# Nanobody variants against the YfcL protein

The target, YfcL protein: MTFSTVLNKFASSLPGTDTYVKLRQSMQTLIQEDPNNASVYFLVFGFARTYVMLYEDQEVSPQFAEDNQKLMLSYLHILDEALQKGDAASLYHALNRVVNEYENSKKVF

The starting nanobody, numbered sequentially along the chain rather than by an antibody scheme: QLQLVESGGGLVQAGGSMRLSCAASRNIIDNAIGWHRQAPGKQRELVAKIFETRTLYADSVKGRFTISRDNTKNTVYLQMNSLKVEDTAVYYCAASDILESRKYWGQGTQVTVSS

All structures and binding outcomes here were computed, and none has been checked by experiment.

## CDR2 and the target's helical and acidic patches

The first step changed R to F at position 54, in the binder's CDR2. The arginine had rested against target L54 and made hydrogen bonds to target Y102 and the backbone of K107 and F109. The F54 variant was predicted to be a far stronger binder than the starting design, and it became the running best. The ring gave up those hydrogen bonds and lay against target T50, L54 and F109, which suggests that this patch rewards nonpolar cover more than polar bonds from a flexible, charged side chain.

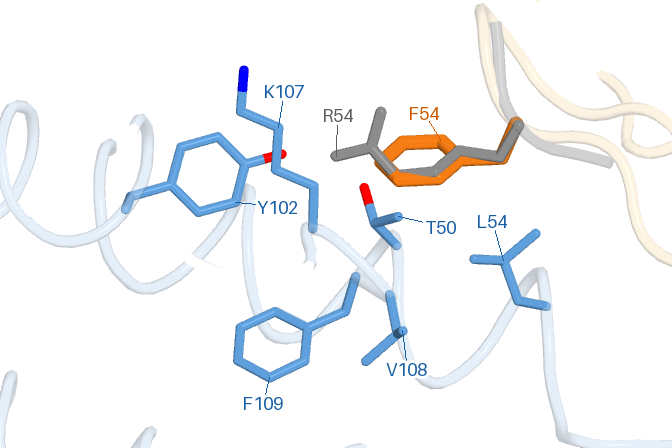
R to F at binder position 54, with the old side chain in gray, the new one in orange and target residues, including T50, L54, Y102 and F109, in blue. Throughout, dashed lines are the polar contacts of just the one model drawn; the text goes by what most predictions agree on, which may be fewer bonds.

The next step combined K to L at position 49, in CDR2, with S to R at position 96, in CDR3. The lysine had formed a salt bridge with target D57, hydrogen-bonded to the backbone of M53 and touched L54, while the serine had hydrogen-bonded to target E56. With both mutations made, predicted binding was severely compromised, and neither was kept. The pose shifted, and binder L49 retained only the L54 contact, although R96 reached target M53 and paired with E56 and D57. Either the missing lysine or the bulky arginine could have been responsible.

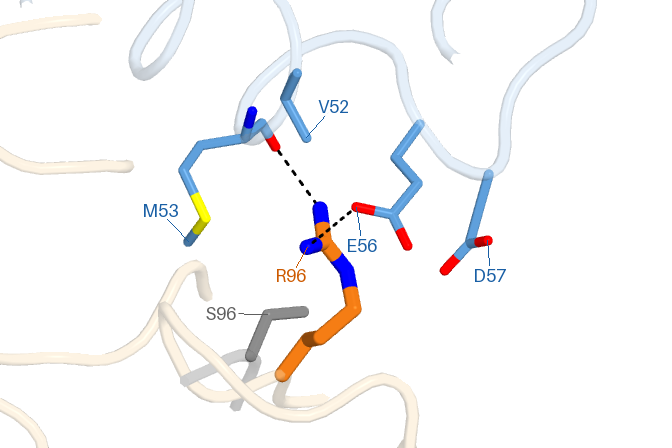
S to R at binder position 96, beside target V52, M53, E56 and D57.

## The binder loops around target M53

In CDR1, N to D at position 31 replaced a residue that only grazed target M53. The mutation left predicted binding about unchanged and was not adopted at this step. The aspartate had no lasting contact with the target, and binder K49 gained a hydrogen bond to the backbone of target L54. Position 31 probably lay too near the rim for its charge to matter.

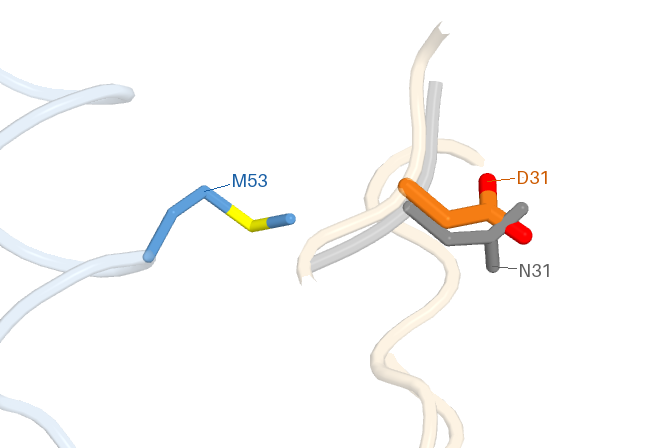
N to D at binder position 31, near target M53.

Back in CDR2, F to S at position 51 replaced a ring that sat against target T50, M53 and L54. This was predicted to make the nanobody bind far worse, so F51 stayed. The variant could not be placed on the target with confidence. A small polar serine presumably left bare the helical surface that the ring had covered.

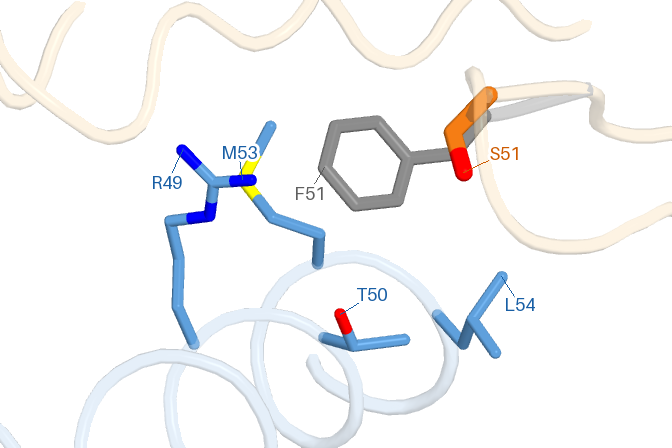
F to S at binder position 51, laid onto the earlier design's pose, with target R49, T50, M53 and L54.

N to D at position 31 then returned alongside L to E at position 99, in CDR3. The asparagine had brushed target M53, and the leucine had had no consistent partner. Against the running best, the pair won on predicted binding, and both mutations were carried forward. D31 still only brushed M53, and E99 made slight contact with target R49. Binder K49 again gained the bond to the target L54 backbone, while binder E52 lost its salt bridge to R49. Because D31 alone had tied, the gain probably came from E99 or from the combination. An acid may suit the surroundings of a target arginine better than an unengaged leucine, though the contacts offered no clear explanation.

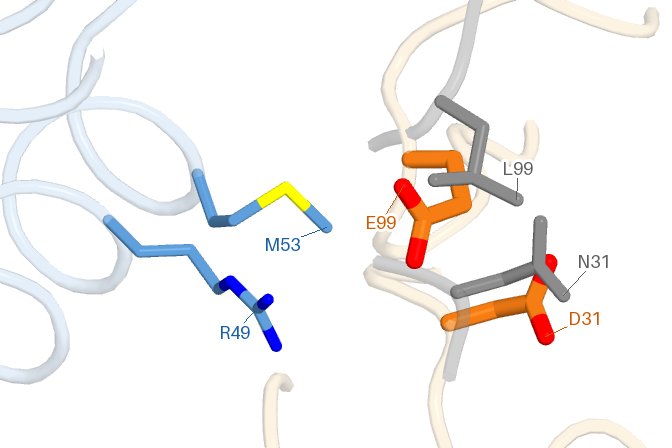
N to D at binder position 31 and L to E at position 99, with target R49 and M53.

The following step changed F to Q at position 51, where the ring had covered target T50, M53 and L54. The Q51 variant was modelled as a much weaker binder than the running best and was dropped. No reliable bound arrangement emerged. Glutamine is longer than serine, so extra reach evidently could not stand in for a broad nonpolar face.

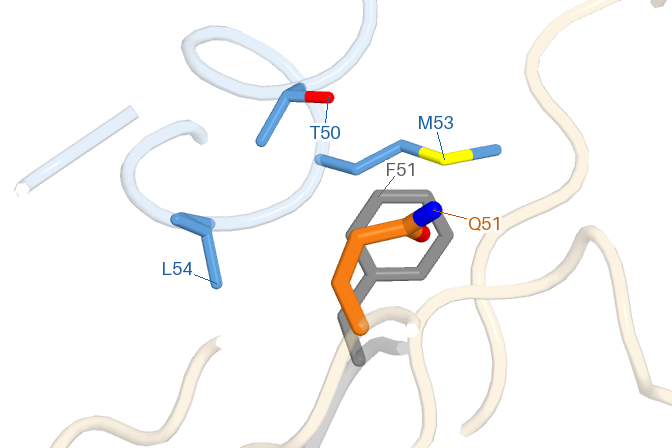
F to Q at binder position 51, with target T50, M53 and L54.

In CDR3, E to Y at position 100 replaced a glutamate with no stable hold on the target. With this mutation made, predicted binding was essentially untouched, and E100 was retained. The tyrosine did lean on target V52, but that contact apparently added too little to count.

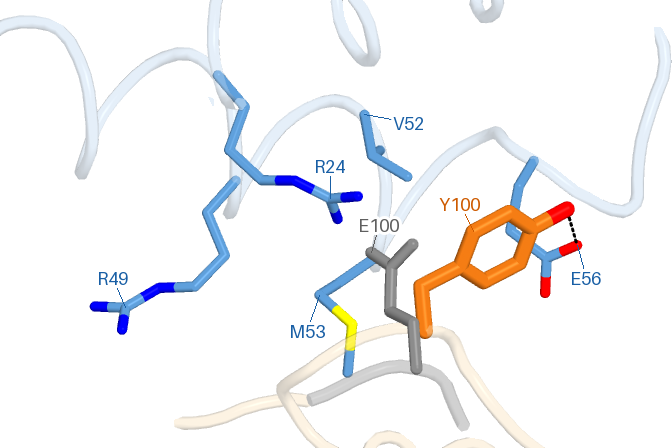
E to Y at binder position 100, with target R24, R49, V52, M53 and E56.

## CDR2 against target T50, L54 and F109

Next came F to I at position 54, where the phenylalanine had contacted target T50, L54 and F109. The mutation sharply weakened predicted binding and was discarded. Isoleucine kept L54 and F109 but no longer reached T50. Being hydrophobic was seemingly not enough, as a short, branched side chain cannot span the surface that a flat ring does.

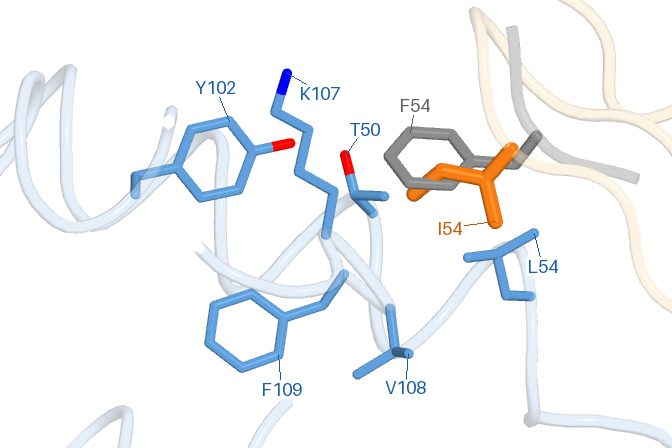
F to I at binder position 54, with target T50, L54, Y102 and K107 to F109.

Another step paired F to L at position 54 with E to L at position 100. The ring had spanned target T50, L54 and F109, whereas the glutamate had had no regular contact. The pair was predicted to make the nanobody bind worse, and the running best stood. The leucine at 54 met target L54, K107 and F109 but missed T50, the leucine at 100 found no steady partner, and binder F51 lost its contact with target L54. These changes pointed toward position 54, though the two mutations were not tested separately.

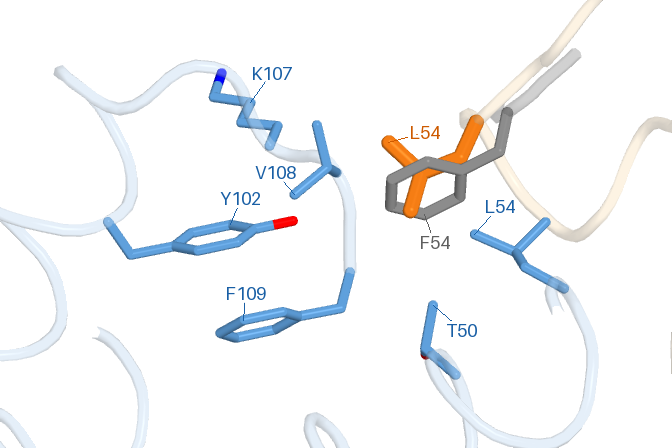
F to L at binder position 54, with target T50, L54, Y102 and K107 to F109.

F to M at position 51 exchanged the ring lying on target T50, M53 and L54 for a flexible nonpolar chain. Against the running best, it lost heavily on predicted binding and was not kept. Methionine held T50 and M53 but not L54, and binder K49 lost its hydrogen bond to that residue's backbone. Taken with serine and glutamine, this suggested that the site depends on the ring's breadth and rigidity as well as its nonpolar character.

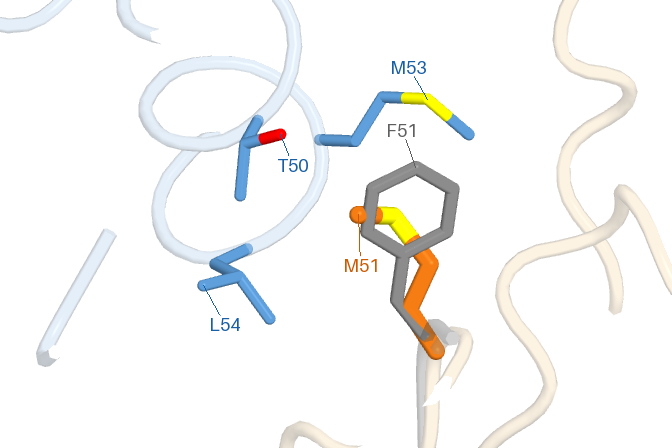
F to M at binder position 51, with target T50, M53 and L54.

## CDR3 and the target's acidic loop

S to F at position 96 replaced the serine that hydrogen-bonded to target E56. The F96 variant was predicted to be a stronger binder than the running best and took its place. The ring settled against target V52, M53 and E56. Elsewhere, the backbone of binder D30 gained a hydrogen bond to target R49, and the binder's framework residue H36 came against target D57 and hydrogen-bonded to it. The wider contact and closer seating probably outweighed the serine's lost bond. Arginine had also reached M53 and E56 from here, but its own effect could not be separated from the change at position 49.

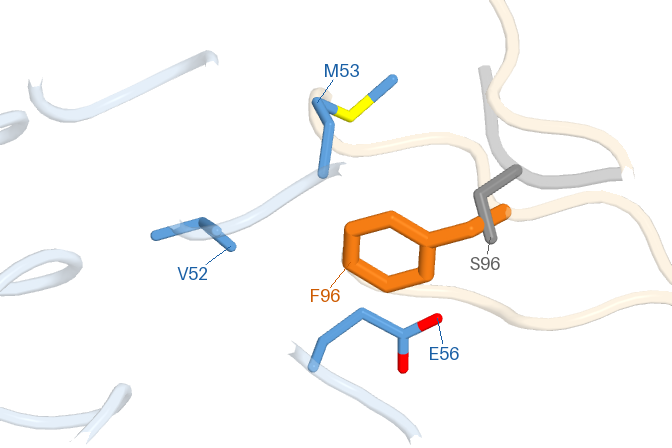
S to F at binder position 96, with target V52, M53 and E56.

The next step joined E to Y at position 99 with K to Q at position 103. In the running best, the glutamate formed a salt bridge with target R24, and the lysine paired with target E56 and D57. With both replaced, computed binding was badly compromised, and the charged residues stayed. Y99 made no persistent contact, Q103 only skimmed the two acids, and the contacts recently gained by binder D30 and H36 disappeared. Lost charge pairing was a likely cause, but the share of each mutation remained unknown.

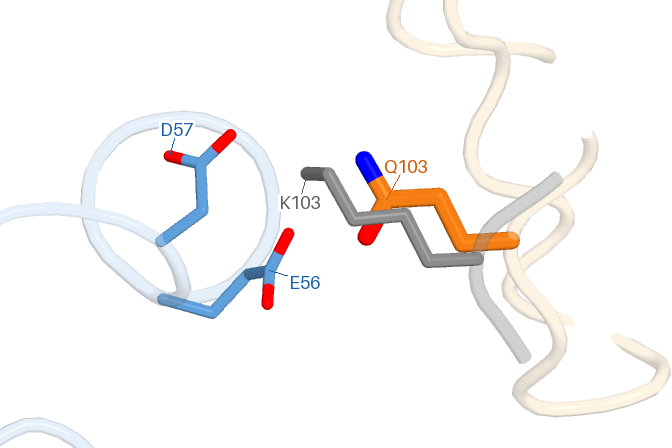
K to Q at binder position 103, with target E56 and D57.

I to G at position 98 removed a side chain that touched target R24, R49, V52 and M53. The mutation left modelled binding much as it was, and I98 remained. Glycine barely reached R24 and M53, binder H36 no longer rested against target D57, and binder E99 lost its salt bridge to R24. The contacts did not explain the tie, which cautions against treating every modelled contact as essential.

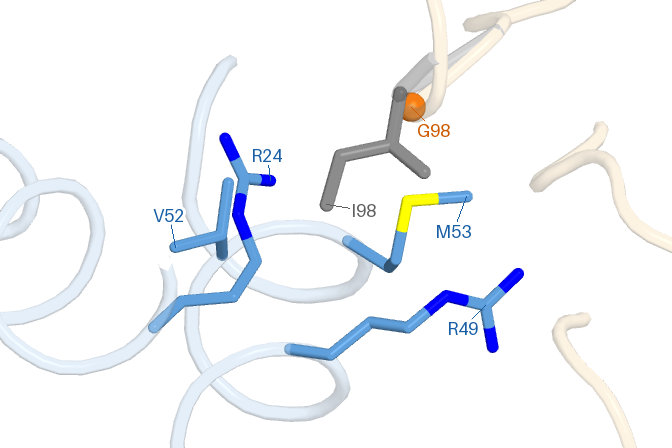
I to G at binder position 98, with target R24, R49, V52 and M53.

On the CDR2 side of the acidic loop, K to M at position 49 replaced a lysine that paired with target E56 and D57, lay against L54 and hydrogen-bonded to the backbone of M53 and L54. This was predicted to make the nanobody bind far worse, so K49 was kept. No trustworthy pose was found for the variant. Methionine has a similar length but no charged amine, so that group probably anchored the binder here, consistent with the earlier step that included leucine at this position.

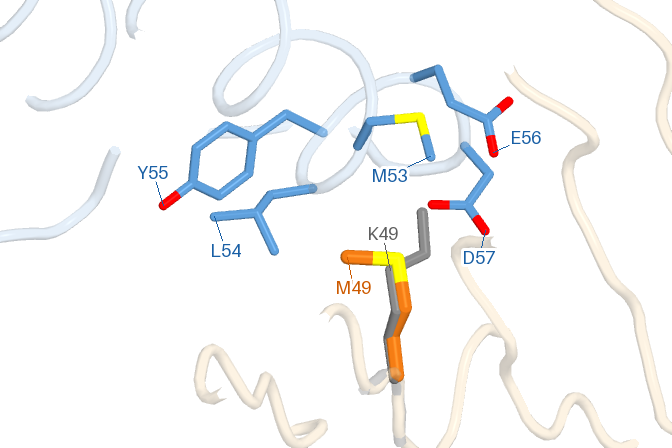
K to M at binder position 49, laid onto the earlier design's pose, with target M53, L54, Y55, E56 and D57.

## The CDR1 rim

D to E at position 31 lengthened an acid that made only glancing contact with target M53. Against the running best, it roughly tied on predicted binding and was not taken up. The glutamate touched M53 just as lightly, and binder H36 stopped resting against target D57. The added length apparently reached nothing useful.

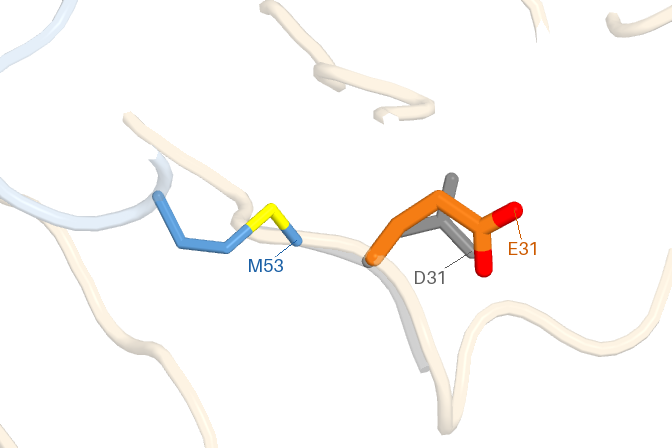
D to E at binder position 31, near target M53.

D to I at position 31 swapped the same aspartate, at the edge of target M53, for a nonpolar residue. The I31 variant was predicted to bind about as well as the running best, and D31 stayed. Isoleucine also only grazed M53, and the backbone of binder D30 lost its hydrogen bond to target R49. With amide, acidic and nonpolar residues faring alike, this side chain probably contributed little.

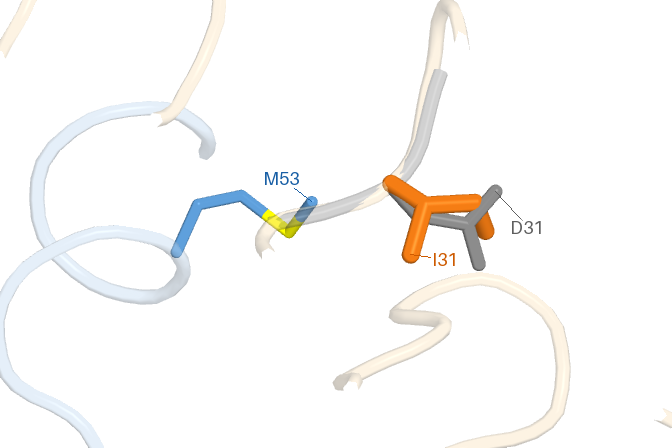
D to I at binder position 31, near target M53.

## The interface as a whole

The best design overall carried N to D at position 31, R to F at position 54, S to F at position 96 and L to E at position 99. It had a confidently modelled interface and was predicted to bind far better than the starting nanobody.

Its sequence: QLQLVESGGGLVQAGGSMRLSCAASRNIIDDAIGWHRQAPGKQRELVAKIFETFTLYADSVKGRFTISRDNTKNTVYLQMNSLKVEDTAVYYCAAFDIEESRKYWGQGTQVTVSS

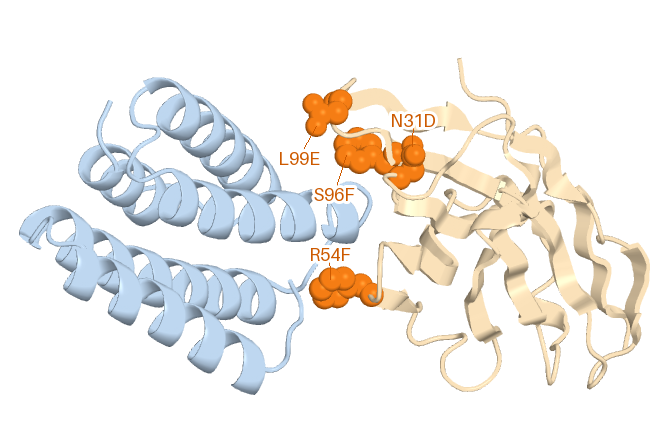
The whole final complex, with the target in pale blue, the binder in pale orange and the side chains that differ from the start as orange spheres.

The predictions favored aromatic cover of the target's helical surface. Binder F51 lay over target R49, T50, M53 and L54, binder F54 spanned T50, L54 and F109, and binder F96 covered V52, M53 and E56. They also favored positive charge facing target E56 and D57, most clearly from binder K49. K103 probably served the same end, although it was changed only in a pair. An acid at binder position 99, near target R24 and R49, appeared helpful, even though its salt bridge could be lost without evident cost.

The predictions argued against polar or flexible replacements for F51, against arginine or aliphatic residues at binder position 54, against a neutral side chain at 49, and against removing the charges at 99 and 103 together. Binder positions 31, 98 and 100 tolerated the single mutations tried, but none of those alone improved predicted binding.